# Substitutions in a nanobody directed at the flagellar protein FlgN

Target, flagellar biosynthesis protein FlgN from Pseudomonadaceae: MHSTTLLELFSDDIRTAEQLLELIESEFQALTERDLTQLQEILGKKQPLLALLDQHAKARSQILTNLNLGTSREGLKALADTVPEGQQLLEQGDQLNALLEQCRTGNERNGRLIRTSQKSTSAMLNLLHGSDTPNLYDKRGSTLRVSQQRPLDQA

Starting binder, a 124-residue nanobody: DVQLVESGGGLVQPGGSLRLSCAASGFTFSDYSMGWFRQAPGKEREFIGAIFKYTGLTTYAVSEKGRFTISRDNSKNTLYLQMNSLRPEDTAVYYCAAQKGPGGYFNAENVDYWGQGTLVTVSS

Folding the sequences together gives this model.
Amino acid sequence: MHSTTLLELFSDDIRTAEQLLELIESEFQALTERDLTQLQEILGKKQPLLALLDQHAKARSQILTNLNLGTSREGLKALADTVPEGQQLLEQGDQLNALLEQCRTGNERNGRLIRTSQKSTSAMLNLLHGSDTPNLYDKRGSTLRVSQQRPLDQA
Amino acid sequence: DVQLVESGGGLVQPGGSLRLSCAASGFTFSDYSMGWFRQAPGKEREFIGAIFKYTGLTTYAVSEKGRFTISRDNSKNTLYLQMNSLRPEDTAVYYCAAQKGPGGYFNAENVDYWGQGTLVTVSS
């Protein structure tokens, strides 16, 4: 039951992270073209995905904590060693982590593009949400650091 | 069996328009991002653009933006390429491509399935 719930959370979040990565790539194109309408639309689509990833990261951490396990990969491995689905758990966890790292890298790329091209600072709707890189796990779960993006250059 | 079958190619005058179709079978179409490539004689295969599986958003090679439009119809398992303002330089074999993952990037190295190609000739 716990391993099945974790597998469902990982599977859902792999799909969610793939959608987020698509949005980050589309954001790159919209930034290159200075398409402000598309950028605003992308921001609206990113927020629900980020909220869902955060909610599911907390759910996974709570499951491991309830089993008296660490909320890190080591804790997941300890559970995986006790269940027949263990290899799948580790594979999906690693897949999700790789996808979220790709999201962080793409978001850093987009942040650099914003700074480089930012003679039109009023147009930078993407900076309004404060951080483009999602936390991959909560603070209790060995999270990747949120990359903080600087405000655009002065006009 | 997986098949991607392009159609709609042919001879067109400069400034004209064509709409290419790619009929897909043998896989779950909605699970794949879809894209178009082309190859002119003696040249390397060139990315035109793609449409993503989850968001439906499109990306294009910079040189093709504004003239070409990619769309898909998941109910018909069909990918489309609308080409406008055609030039002799657009003469090439056009290929449909399908890529399952990862969902954020579309490139030739990650393409799972290629179509046979359809020839577009733009006479000067």

The site was a polar, helical surface centred on target Glu22. Binder Phe52, Tyr54 and Thr55 of CDR2 gathered around this glutamate, while binder Leu57 met target Ser26, and binder Thr59 and Tyr60 hydrogen-bonded to target Gln29. From CDR3, Tyr105 rested against target Leu21 and Glu25. Numbering is sequential along each chain and follows no antibody scheme. All structures and binding changes were computed by structure prediction, and none was measured experimentally.

## Trial 1

Binder Ser33 (CDR1) was changed to Ile and Gly103 (CDR3) to Tyr. Both had grazed target Glu22, and the glycine also Glu18. With these substitutions, the binder was predicted to bind less avidly. It could not be placed reliably, perhaps because one or both larger side chains crowded the interface.

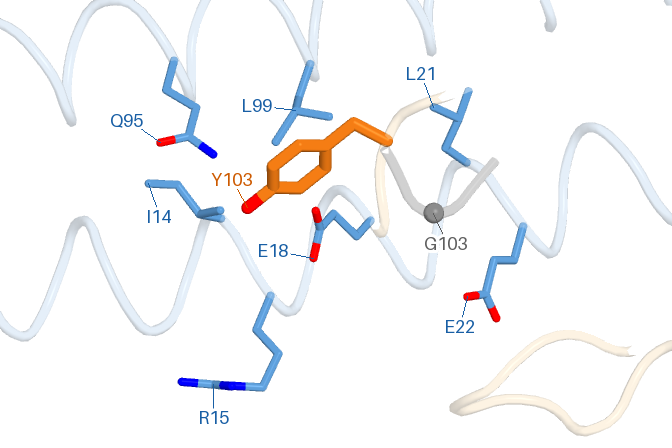
Binder Gly103 (gray) to Tyr (orange), overlaid on the earlier pose, with target residues including Glu18, Leu21 and Glu22 (blue). Throughout, dashed lines are the polar contacts of just the one model drawn; the text goes by what most predictions agree on, which may be fewer bonds.

## Trial 2

Binder Phe52, which lay against target Glu22, was changed to Ala. The substitution left predicted binding essentially unchanged. Alanine scarcely reached the glutamate, but the binder shifted, bringing its Lys53 backbone to target Glu22 and its Leu57 to target Ile42. These gains may have offset the missing ring and a lost bond to target Glu18. The starting design remained the running best.

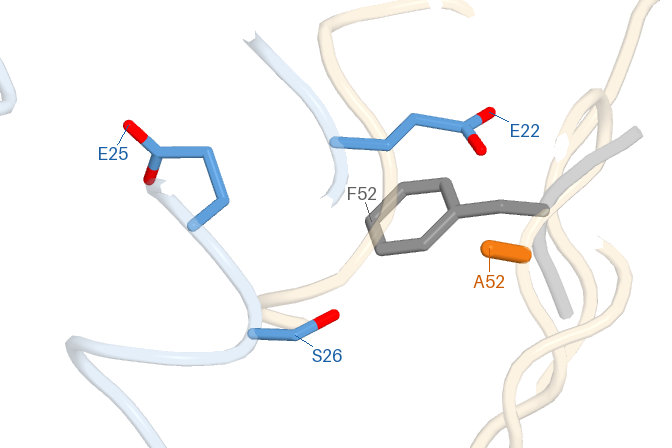
Binder Phe52 to Ala, beside target Glu22, Glu25 and Ser26.

## Trial 3

Binder Phe52 to Leu was combined with Asn107 to Arg in CDR3. The phenylalanine had contacted target Glu22, whereas the asparagine had no steady partner. With both in place, the binder far outperformed the running best in the prediction, and both were carried forward.

Leu52 kept that contact in a shifted pose, where binder Thr55 reached target Gln19 and binder Leu57 left target Ser26 for Glu41 and Ile42. Arg107 made no persistent contact, although its positive charge may have suited the acidic surface. Neither substitution could be credited alone.

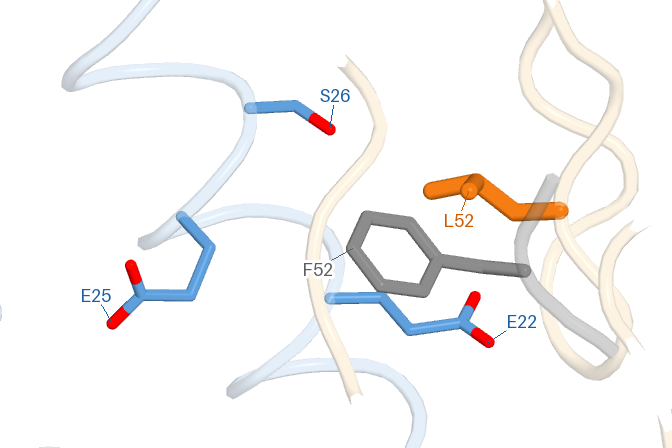
Binder Phe52 to Leu, beside target Glu22, Glu25 and Ser26.

## Trial 4

Binder Leu52 and Leu57 were each changed to Phe. The former had touched target Glu22, and the latter target Leu23, Glu41, Ile42 and Lys45. With this pair, the binder was expected to bind less avidly. The rings added contacts with target Glu25 and Ser26, but the pose moved, and the binder's Thr58 and Gly104 lost backbone hydrogen bonds to target Gln38 and Gln29, respectively. Accommodating the bulk possibly cost more than the new contacts returned.

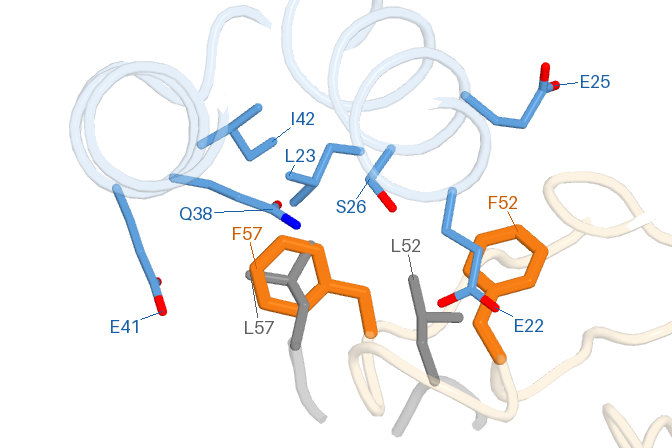
Binder Leu52 to Phe and Leu57 to Phe, with target Glu22, Leu23, Glu41 and Ile42.

## Trial 5

Binder Lys53 in CDR2, whose backbone hydrogen-bonded to target Glu22, was changed to Asn. This weakened predicted binding. Asn53 only brushed the glutamate, and the binder's Gly104 and Tyr105 lost their backbone bonds to target Gln29. Removing a positive charge near an acidic patch may also have contributed.

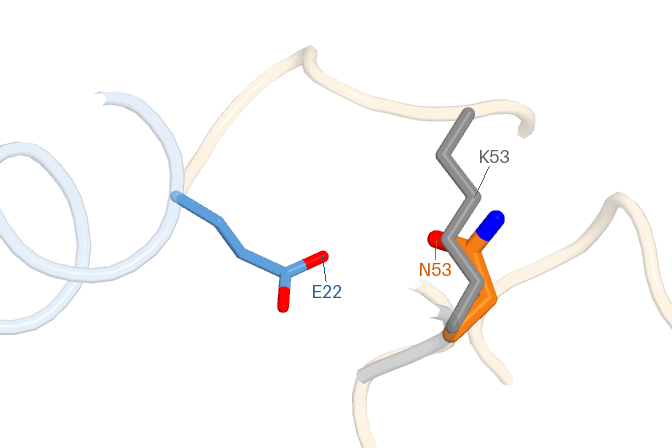
Binder Lys53 to Asn, beside target Glu22.

## Trial 6

Binder Leu52 to His was paired with Gly103 to Ser. The leucine had rested on target Glu22, and the glycine had skimmed target Glu25 and Gln29. With both in place, the modelled binder fell far short of the running best. Its placement was uncertain, so no contacts could explain the loss.

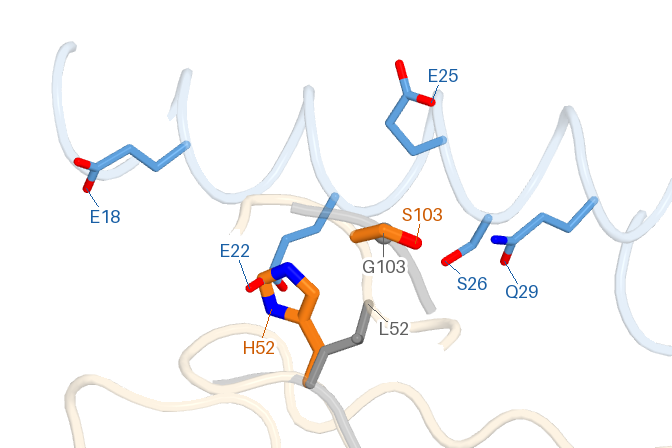
Binder Leu52 to His and Gly103 to Ser, overlaid on the earlier pose near target Glu22, Glu25 and Gln29.

## Trial 7

Binder Thr55 was changed to Arg and Gly104 to Asn. The threonine had hydrogen-bonded to target Glu22 and touched Gln19 and Leu23, while the glycine backbone had bonded to target Gln29. With these substitutions, the binder was predicted to bind far less avidly. No dependable pose emerged. Despite its favorable charge, arginine may have been too long to replace a closely held hydroxyl, although its effect was not isolated.

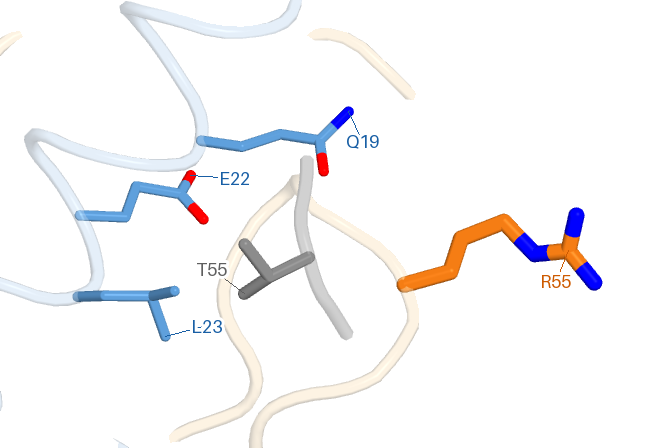
Binder Thr55 to Arg, overlaid on the earlier pose near target Gln19, Glu22 and Leu23.

## Trial 8

Binder Ser33 and Leu52 were each changed to Tyr. Both had touched target Glu22, the serine only lightly. The pair greatly weakened computed binding. The geometry of the complex was unresolved, but two large phenolic side chains plausibly overfilled the space around the glutamate.

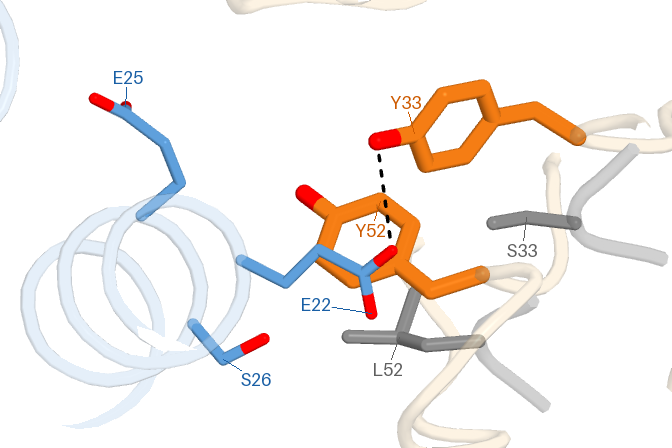
Binder Ser33 to Tyr and Leu52 to Tyr, with target Glu22, Glu25 and Ser26.

## Trial 9

Binder Tyr54 to Gly accompanied Leu57 to Val. The tyrosine had covered target Glu18, Gln19 and Glu22, and the leucine had sat among target Leu23, Glu41, Ile42 and Lys45. With both in place, the binder was predicted to underperform the running best by a wide margin. It found no well-defined position. Shortening both side chains may have removed too much contact surface, and glycine may have loosened CDR2.

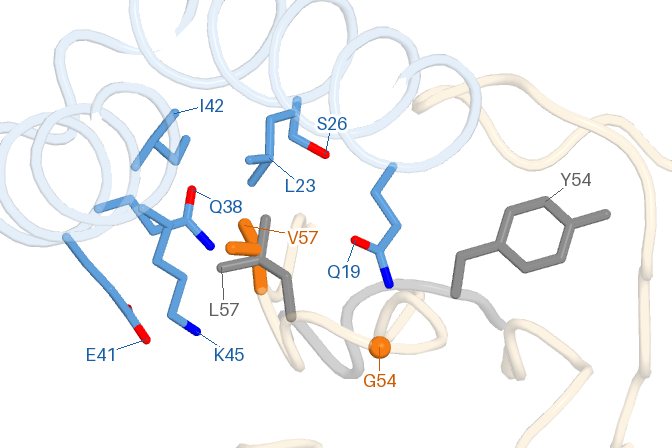
Binder Tyr54 to Gly and Leu57 to Val, with target Gln19, Leu23, Ile42 and Lys45.

## Trial 10

Binder Tyr54, which lay across target Glu18, Gln19 and Glu22 and bonded to the last through its backbone, was changed to Asn. With this substitution, the binder was expected to bind more avidly, and it became the running best.

Asn54 kept the backbone bond and added a side-chain hydrogen bond to target Glu22 and a backbone bond to target Gln19. A compact amide able to donate to the carboxylate probably suited this spot better than a ring, even though CDR3 lost its backbone bonds to target Gln29.

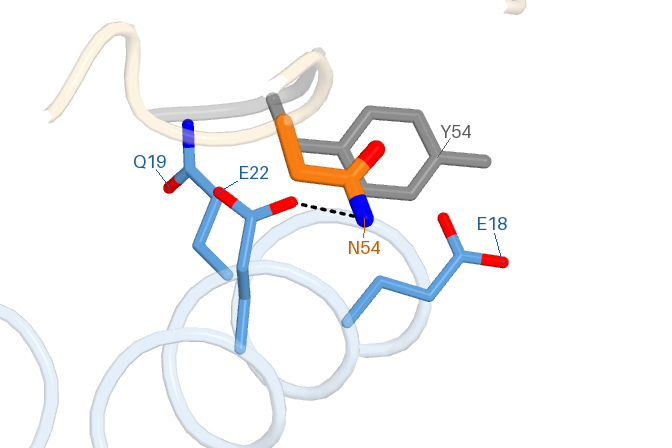
Binder Tyr54 to Asn, beside target Glu18, Gln19 and Glu22.

## Trial 11

Binder Leu52 was changed to Gly and Thr55 to Ser. Both had contacted target Glu22, and the threonine also Gln19 and Leu23. Together the substitutions sharply weakened predicted binding. Ser55 preserved the hydrogen bonds to the glutamate, but Gly52 hardly reached it, and binder Asn54 lost the bonds it had added. Without a side chain at position 52, the loop may have been poorly supported.

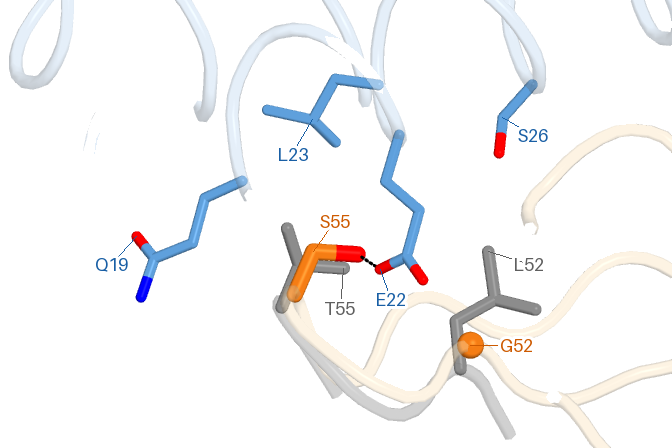
Binder Leu52 to Gly and Thr55 to Ser, with target Gln19, Glu22, Leu23 and Ser26.

## Trial 12

Binder Thr55 and Gly104 were each changed to Ser. The threonine had fitted against target Gln19, Glu22 and Leu23, and the glycine had grazed target Glu22, Glu25 and Ser26. With both serines in place, the modelled binder underperformed the running best. Ser104 gained hydrogen bonds to target Gln29. Ser55 still bonded to target Glu22 but fitted less closely against it, and binder Asn54 lost its backbone bond to target Gln19, possibly because the threonine methyl had steadied the loop in this variant's parent.

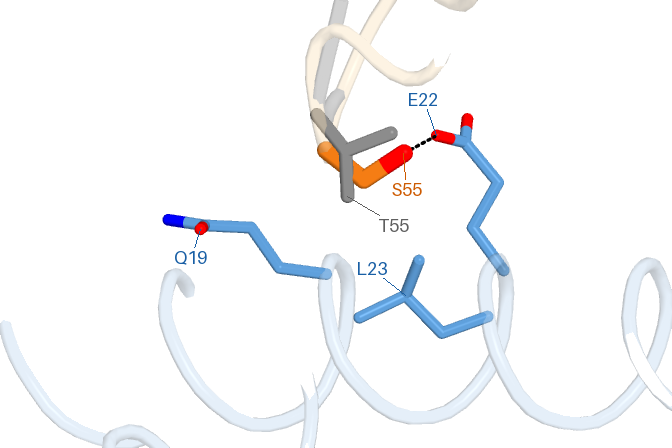
Binder Thr55 to Ser, beside target Gln19, Glu22 and Leu23.

## Trial 13

Binder Gly104, in light contact with target Glu22, Glu25 and Ser26, was changed to Ser alone. This left computed binding about the same, and glycine was retained. Ser104 again hydrogen-bonded to target Gln29, perhaps merely repaying the cost of displacing water. The comparison pointed to Ser55 as the liability in trial 12, at least alongside binder Leu52 and Ser104.

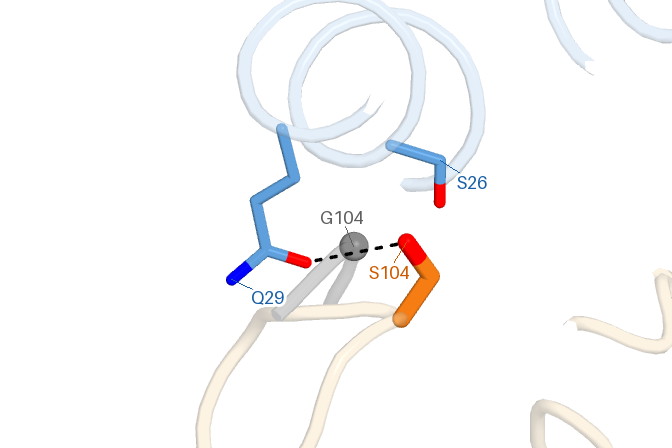
Binder Gly104 to Ser, with the earlier binder overlaid on the new pose, near target Ser26 and Gln29.

## Trial 14

Binder Thr59 to Gln was combined with Gly104 to Tyr. The threonine had brushed target Gln38, and the glycine target Glu22, Glu25 and Ser26. With this pair, the binder was predicted to bind less avidly. Gln59 hydrogen-bonded to target Ser26 and Gln29, and Tyr104 lay on target Leu21, Glu22 and Glu25. These added contacts did not explain the decline.

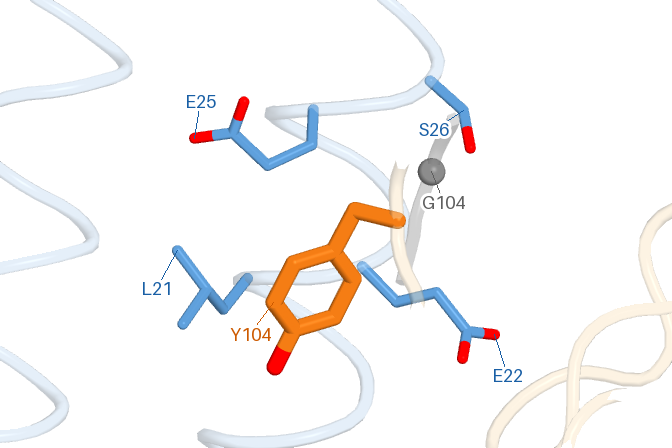
Binder Gly104 to Tyr, beside target Leu21, Glu22, Glu25 and Ser26.

## Trial 15

Binder Thr55, a hydrogen-bond partner of target Glu22, was changed to His, and binder Leu57, which met target Glu41, Ile42 and Lys45, to Gln. With both in place, the binder trailed far behind the running best in the prediction. No trustworthy arrangement was obtained. Either crowding by the imidazole or loss of the leucine's hydrophobic contact could have been responsible.

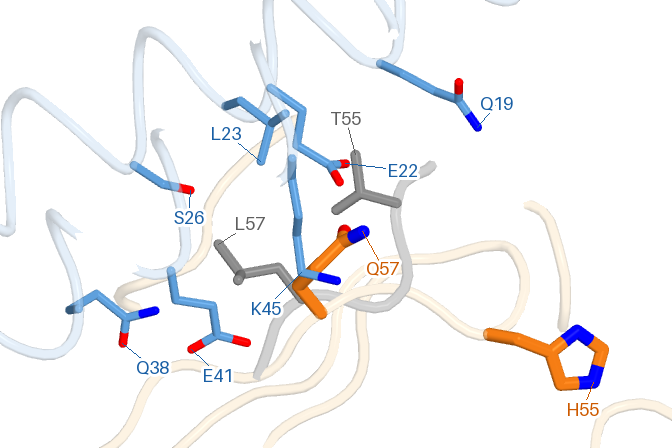
Binder Thr55 to His and Leu57 to Gln, overlaid on the earlier pose near target Glu22, Leu23, Glu41 and Lys45.

## Trial 16

Binder Asn54 was returned to Tyr, and Leu57 was changed to His. The asparagine had bonded to target Gln19 and Glu22, and the leucine had touched target Glu41, Ile42 and Lys45. The substitutions greatly weakened modelled binding, and the pose was indeterminate. Because Tyr54 had supported a defined pose earlier, a polar ring at position 57 probably compounded the loss of the amide.

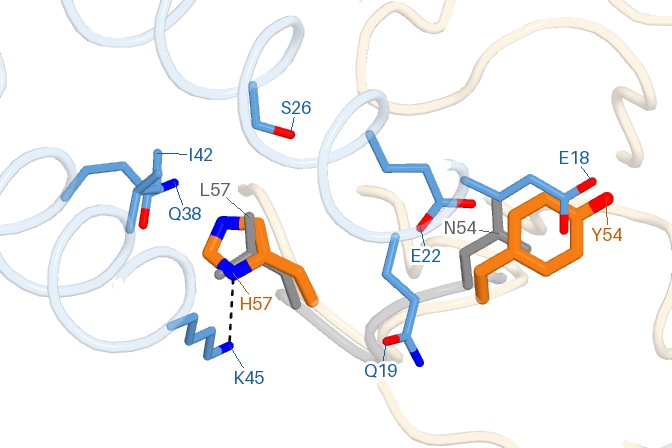
Binder Asn54 to Tyr and Leu57 to His, with target Gln19, Glu22, Ile42 and Lys45.

## Trial 17

Binder Leu52 to Phe was paired with Thr55 to Ser. Both old residues had lain against target Glu22, and the threonine also against Gln19 and Leu23. The pair strengthened predicted binding and was kept.

Phe52 rested on the glutamate and Ser55 maintained the hydrogen bonds to it. Binder Leu57 gained contact with target Leu23 and binder Thr59 bonded to target Gln38, although the backbone bond to target Gln19 was lost. Since Ser55 had appeared unfavorable beside Leu52, the benefit may have come from the ring or from pairing a larger residue with a smaller neighbor.

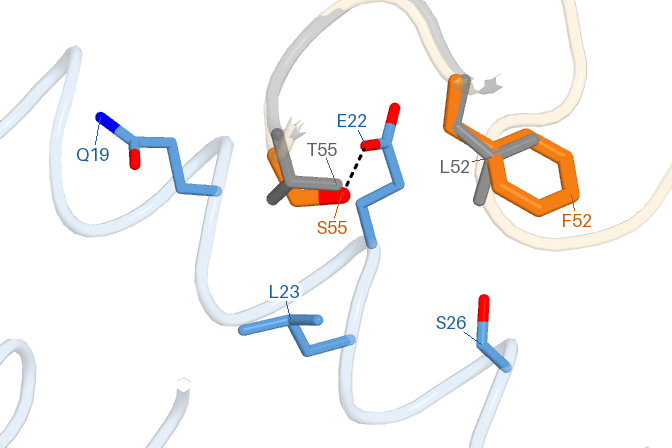
Binder Leu52 to Phe and Thr55 to Ser, with target Gln19, Glu22, Leu23 and Ser26.

## The resulting design and the target's preferences

The best design overall came from trial 17: DVQLVESGGGLVQPGGSLRLSCAASGFTFSDYSMGWFRQAPGKEREFIGAIFKNSGLTTYAVSEKGRFTISRDNSKNTLYLQMNSLRPEDTAVYYCAAQKGPGGYFRAENVDYWGQGTLVTVSS

It differed from the start by Tyr54 to Asn, Thr55 to Ser and Asn107 to Arg, and was predicted to bind far better, through a confidently modelled interface.

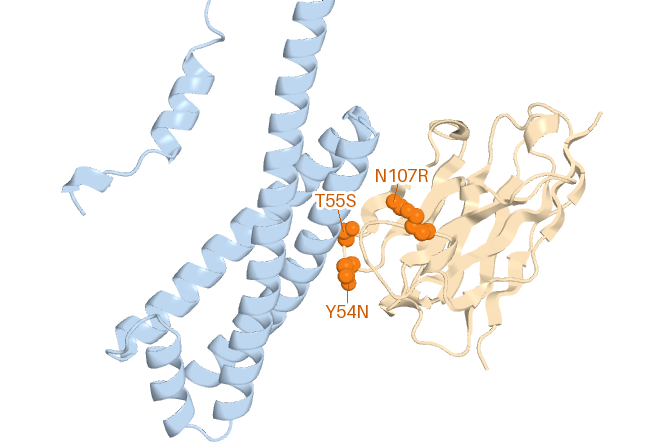
The whole complex, with the target pale blue, the binder pale orange and side chains that differ from the start as orange spheres.

The predictions favored a CDR2 fitted closely around target Glu22. This meant a hydrogen-bonding amide at binder position 54, a small hydroxyl residue at 55 and a nonpolar side chain at 52, where Phe far surpassed Gly when accompanied by Ser55. Lys was preferred to Asn at 53. Binder Leu57 supplied the hydrophobic contact with target Leu23 and Ile42, and every variant replacing it fared worse, although each carried a second substitution.

At the margins, binder Thr58 and Thr59 bonded to target Gln38, framework Lys65 formed a salt bridge with target Asp35, and binder Tyr105 and Arg107 engaged target Gln29. The separate value of these contacts was not established. The predictions disfavored combinations that put bulk at binder positions 33, 55, 103 or 104, polar rings at 52 or 57, or glycine at 52 or 54. They favored preserving the central fit over simply adding contacts around it.